A binder for this site on the arginine repressor from Bacillota faces a mixed chemical problem. The target's helices offer nonpolar side chains that can be shielded from water, but among them lie serines and charged groups that need either water or a polar partner. Every structure and every effect on binding described here comes from computational prediction, with no laboratory test behind it.

Target sequence: MMYTKKRRLEKILELIEKQNIQTQDELVTYLNEAGYNVTQATVSRDIKNLRLVKVALDNNVFVYARSEQTNQKNFDEKLREVFSSSVISINPAGNIIVVKTISGAAQAAASAIDKAGFREIVGSIAGDDTIMIVTKTEKHSEYVCSKLSEMRS

Starting binder, a helical miniprotein of 66 residues: SSDEQLAALLERAAREFDYAELKDFFSTVLRRMERAAGGDPRKRARVRRFRRLMERLIERKRRAEQ

Each mutant is built on the baseline, the best design up to that point. Replacements are always in the binder, and the residues they contact belong to the target.

Q: Alanine 13 to phenylalanine is paired with phenylalanine 17 to tryptophan. Ala13, in helix 1, grazes the target's Val82, while Phe17, in the following loop, nestles against Phe75, Lys78, Leu79 and Val82. How should this mutant rank against the baseline?

A: Below it, by prediction. Phe13 reaches Val82, but Trp17 keeps only Lys78 and Val82, and the binder's Leu9 loses Val82, Ser86 and Ala108. The added bulk may crowd this nonpolar patch, though neither replacement can be blamed alone.

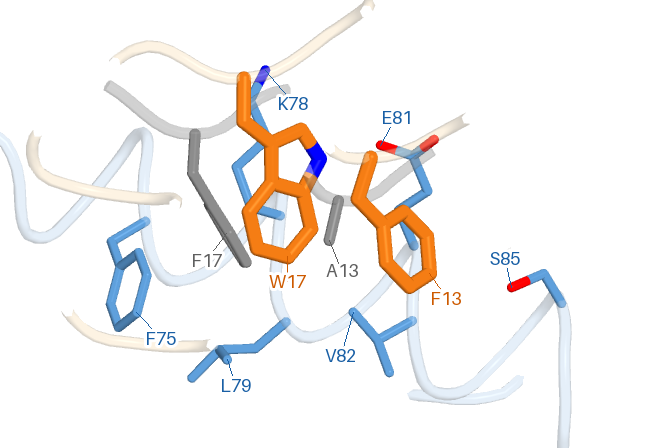
Alanine 13 to phenylalanine and phenylalanine 17 to tryptophan near Phe75, Lys78, Leu79 and Val82, with old side chains gray, new ones orange and target residues blue. Here and below, any dashes link polar atoms that lie close in one sampled model; a bond that most other predictions lack is treated as absent in the text.

Q: Val29, in helix 2, rests on the target's Ala108 and makes a backbone hydrogen bond to Ser111. How does valine 29 to methionine fare?

A: It is predicted to fare worse. Met29 touches Gln107 and Ala108 but lacks the hydrogen bond, and the binder's Leu9 loses Val82. A longer side chain probably fits poorly where the helices approach closely.

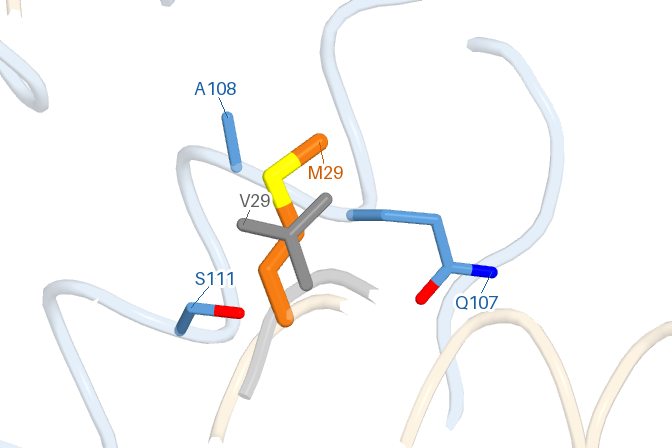
Valine 29 to methionine beside Gln107, Ala108 and Ser111.

Q: Leu6, in helix 1, only brushes the target's Gly104 and Ala108. Does leucine 6 to alanine strengthen, weaken or preserve binding?

A: It strengthens predicted binding and joins the baseline. Ala6 sits against Gly104, and the binder's Ser2 gains a hydrogen bond to that glycine's backbone. Farther along, the binder's Arg12 meets Ser85 and its Glu16 meets Glu81. The smaller side chain seems to let helix 1 settle closer.

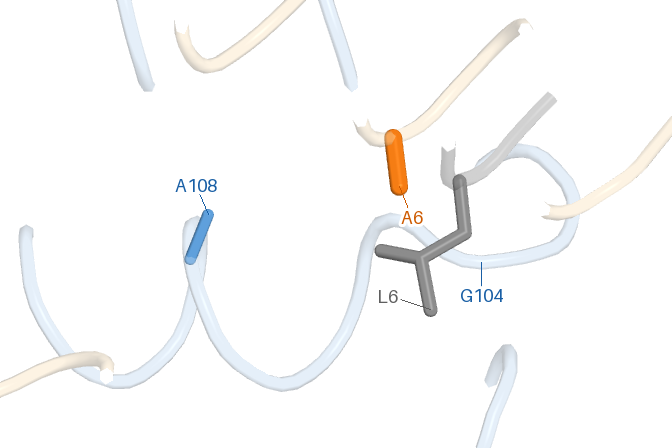
Leucine 6 to alanine beside Gly104 and Ala108.

Q: With Ala6 in place, Val29 still contacts the target's Ala108 and hydrogen bonds to Ser111 through the backbone. Where does valine 29 to methionine rank now?

A: Below the baseline in the prediction. Met29 again trades the Ser111 bond for contact with Gln107. The binder's Phe25 gains Leu79, but helix 1 loses contacts with Val82, Ser85 and Glu81, suggesting that methionine disturbs how both helices sit.

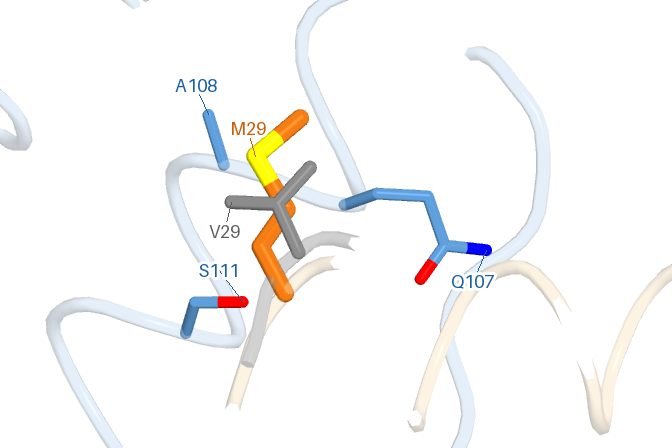
Valine 29 to methionine in the Ala6 binder, near Gln107, Ala108 and Ser111.

Q: Serine 2 to asparagine comes with leucine 9 to phenylalanine, both in helix 1. Ser2 hydrogen bonds to the target's Ser103, Asp128 and Gly104 backbone; Leu9 lies against Val82, Ser86, Ala105 and Ala108. How does the pair fare?

A: Far worse, as modelled. Asn2 loses the Gly104 bond and Phe9 loses Ala105. The binder's Thr28 leaves Asp114, although its Arg46 gains a salt bridge to Asp128. A rigid ring may be awkward at position 9, but the asparagine could also be responsible.

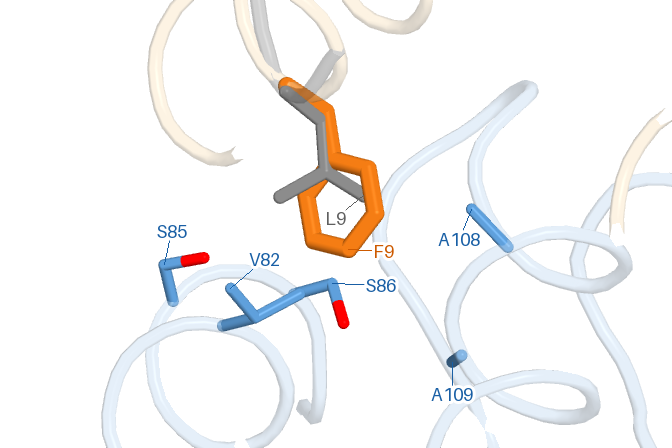
Leucine 9 to phenylalanine near Val82, Ser86 and Ala108, with the old binder laid onto the new pose.

Q: Arg32, in helix 2, touches the target's Ala110, forms a salt bridge with Asp114 and hydrogen bonds to Ser124. What is the best estimate for arginine 32 to aspartate?

A: Predicted binding weakens greatly, and the binder can no longer be placed reliably. Aspartate is probably too short to stand in for arginine, and it would bring a negative charge toward Asp114.

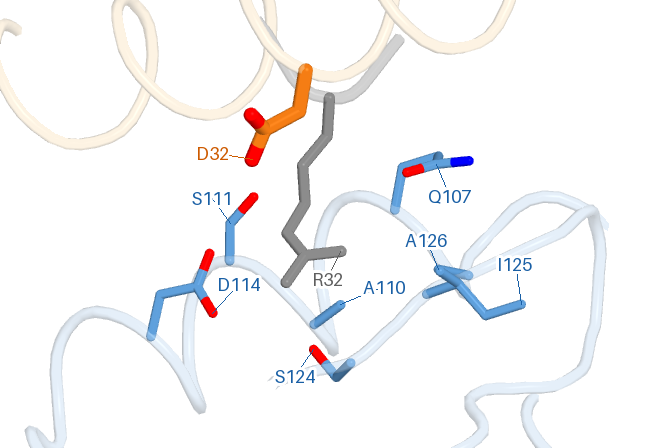
Arginine 32 to aspartate near Ala110, Asp114 and Ser124, with the mutant laid onto the earlier design's pose.

Q: Phe25, in helix 2, lies over the target's Ser111 and Ala112. How should phenylalanine 25 to leucine rank?

A: Far below the baseline, by prediction, with no trustworthy arrangement of the complex. Leucine is also nonpolar, so the broad, flat ring itself probably matters for covering these small residues.

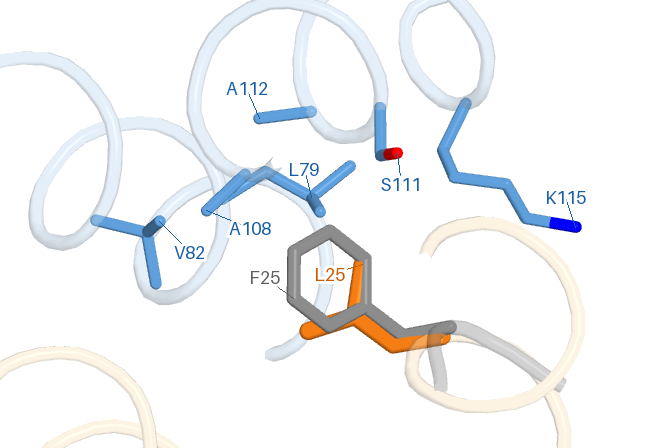
Phenylalanine 25 to leucine near Val82, Ser111 and Ala112.

Q: Glutamate 16 to alanine accompanies valine 29 to threonine. Glu16, in helix 1, touches the target's Lys78, with a backbone hydrogen bond, and sits near the like-charged Glu81. Val29 contacts Ala108 and Ser111. How does this mutant fare?

A: It is expected to fare worse. Ala16 hardly reaches Lys78 or Glu81, while Thr29 keeps Ala108 and hydrogen bonds to Ser111. The binder's Phe25 gains Ala108 and a backbone bond to Ser111, and its Arg46 pairs with Asp128. Losing the hold on Lys78 may outweigh any relief of repulsion, or a polar group may be costly at position 29.

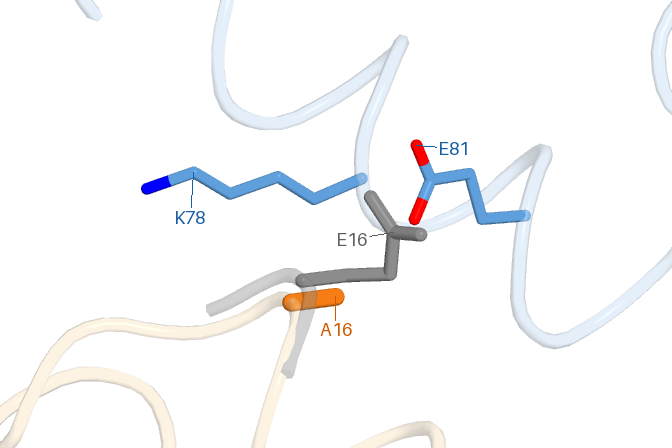
Glutamate 16 to alanine beside Lys78 and Glu81.

Q: Phe25 covers the target's Ser111 and Ala112, and Arg32 engages Ala110, Asp114 and Ser124. Do phenylalanine 25 to isoleucine and arginine 32 to leucine together strengthen, weaken or preserve binding?

A: They weaken it greatly, by this estimate, and the binder's position becomes uncertain. Both the ring and the salt bridge are removed, and either loss might be enough.

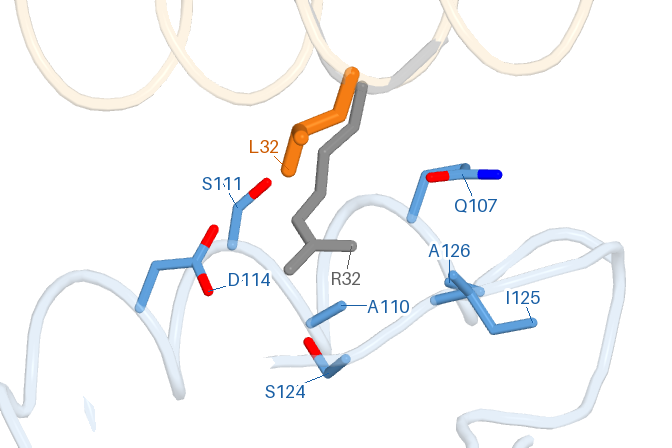
Arginine 32 to leucine near Ala110, Asp114 and Ser124, with the mutant laid onto the earlier design's pose.

Q: Gln5, in helix 1, leans on the target's Ile102 and hydrogen bonds to the Ser103 backbone. Where does glutamine 5 to asparagine rank?

A: Above the baseline in the prediction, so it is carried forward. Asn5 keeps both interactions, while the binder's Ser2 and Ala6 lose their contacts with Gly104. The contacts do not explain the gain, though a shorter amide may give up less flexibility to make the same bond.

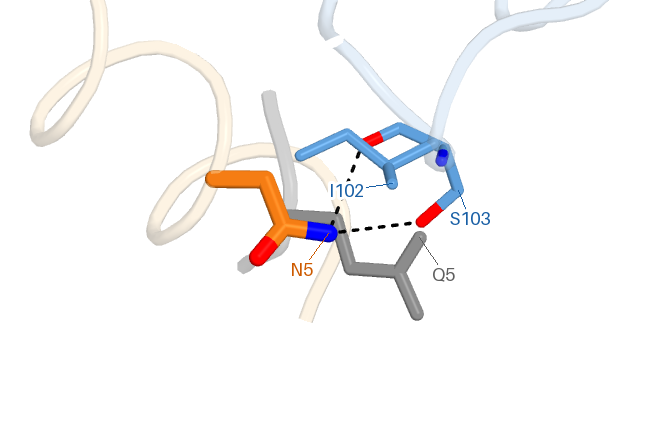
Glutamine 5 to asparagine beside Ile102 and Ser103.

Q: Ala36, in helix 2, just skims the target's Gln107. How does alanine 36 to isoleucine fare?

A: Worse, as computed. Ile36 makes only glancing contact with Gln107 and Ala126, which leaves the decline unexplained. Isoleucine favors a helix less than alanine does, and may bury too little here to compensate.

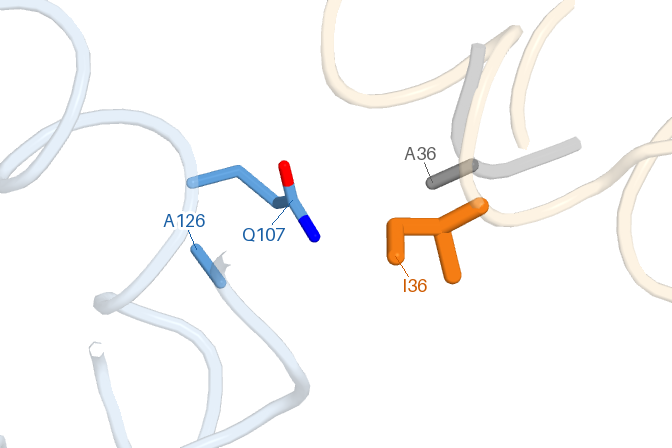
Alanine 36 to isoleucine near Gln107 and Ala126.

Q: Serine 2 to glutamine is combined with glutamate 65 to aspartate. Ser2 touches the target's Ser103 and hydrogen bonds to Asp128; Glu65, in helix 3, makes no lasting contact. What happens to binding?

A: It is predicted to weaken greatly. Gln2 keeps the Asp128 bond but leaves Ser103 to lie against Gly104 and Asp128, and Asp65 stays off the target. A longer side chain may suit this loop poorly, but the replacements are not separated, and the contacts hardly account for so large a drop.

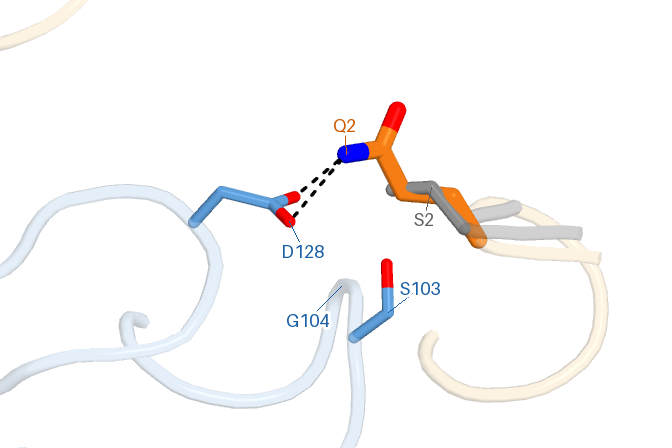
Serine 2 to glutamine near Ser103, Gly104 and Asp128.

Q: Leu9 lies against the target's Val82, Ser86, Ala105 and Ala108. How should leucine 9 to tryptophan rank?

A: Below the baseline, by prediction. Trp9 touches Val82, Ala108 and Ala112 and hydrogen bonds to Ser86 and the Val82 backbone, but loses Ala105. The binder's Glu16 gains Val82 and its Phe25 gains Lys115. The new contacts do not pay off, perhaps because the large ring strains the fit.

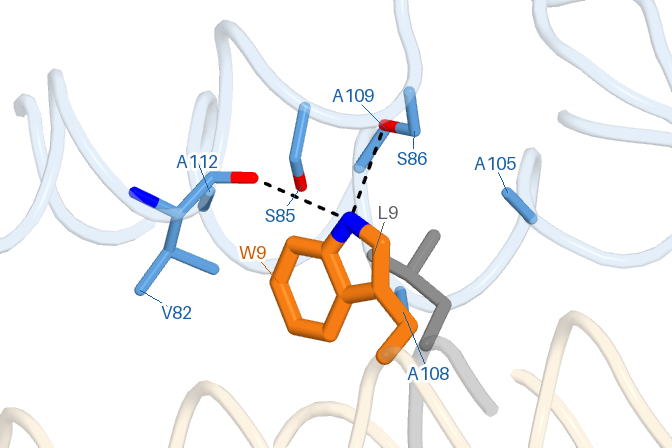
Leucine 9 to tryptophan among Val82, Ser86, Ala105, Ala108 and Ala112.

Q: Leucine 9 to valine comes with threonine 28 to histidine. Leu9 has those same partners, and Thr28, in helix 2, meets the target's Ser111, Asp114 and Lys115. How does this mutant fare?

A: It is predicted to fare better, and both replacements enter the baseline. Val9 touches only Ala108, while His28 keeps threonine's partners and adds a hydrogen bond to Asp114. The binder's Ala6 regains Gly104, and its Val29 loses Ser111. The new bond, the reduced bulk at position 9, or both could be responsible.

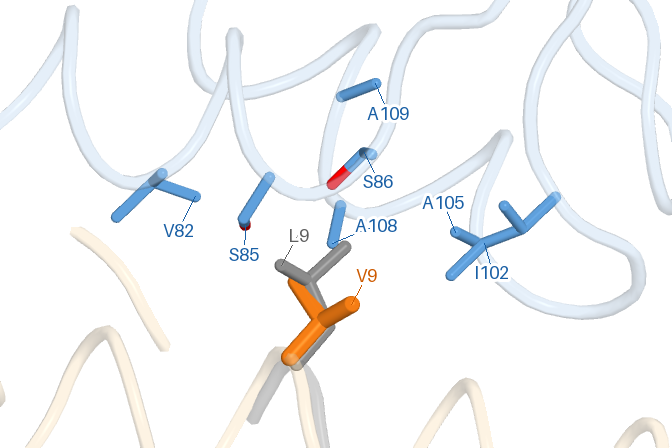
Leucine 9 to valine near Val82, Ser86, Ala105 and Ala108.

Q: Glu21, in helix 2, rests against the target's Phe75 and forms a salt bridge with Lys78. Does glutamate 21 to lysine strengthen, weaken or preserve binding?

A: It weakens binding greatly, by this estimate. The binder adopts a different pose, in which Lys21 only grazes Ile125. Turning attraction to Lys78 into repulsion is the likely cause.

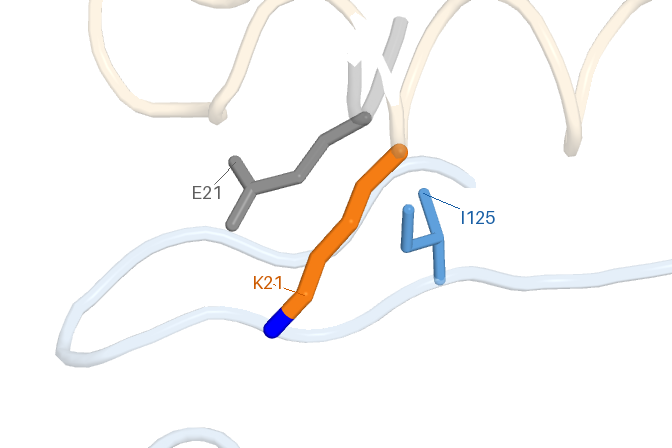
Glutamate 21 to lysine with Ile125, the old binder laid onto the new pose.

Q: Phe25 now spans the target's Val82, Ser111 and Ala112. Where does phenylalanine 25 to glycine rank?

A: Far below the baseline in the prediction, which finds no dependable placement for the binder. Glycine removes the ring's covering surface and probably loosens helix 2 as well.

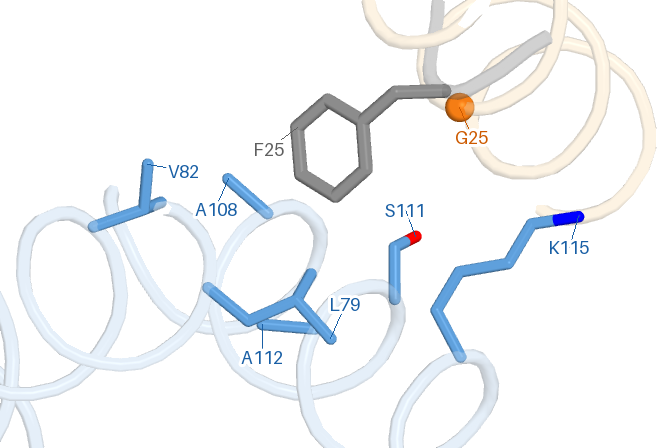
Phenylalanine 25 to glycine near Val82, Ser111 and Ala112.

The best design overall carries glutamine 5 to asparagine, leucine 6 to alanine, leucine 9 to valine and threonine 28 to histidine. It is predicted to bind far better than the starting binder, and its interface is modelled with confidence.

Final sequence: SSDENAAAVLERAAREFDYAELKDFFSHVLRRMERAAGGDPRKRARVRRFRRLMERLIERKRRAEQ

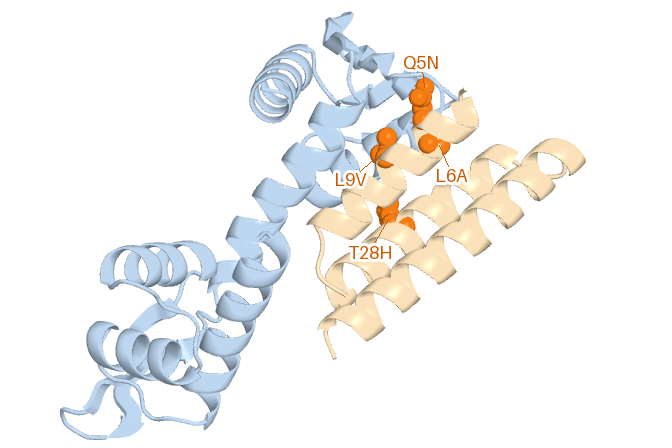
The whole final complex, with the target pale blue, the binder pale orange and side chains that differ from the start as orange spheres.

On this target, the predictions favor a nonpolar center bordered by matched charges. The binder's Phe25 covers Val82, Ser111 and Ala112, and no replacement tried preserves its role. Phe17 covers the Phe75 and Leu79 patch, though it is changed only as part of a pair. Position 21 needs an acid facing the target's Lys78, and position 32 a long, positive side chain reaching Asp114 and Ser124. The best design also bonds His28 to Asp114 and pairs its Asp24 with Lys115.

Near the target's loop from Ile102 to Gly104, and around Ala108, the predictions lean toward compact side chains: the binder's Ser2, Asn5, Ala6, Val9 and Val29, with the evidence at positions 2 and 9 resting partly or wholly on paired replacements. They argue against reversing the charge at 21 or 32, removing the ring at 25, and adding bulk at 9, 29 or 36, even where that bulk makes new contacts.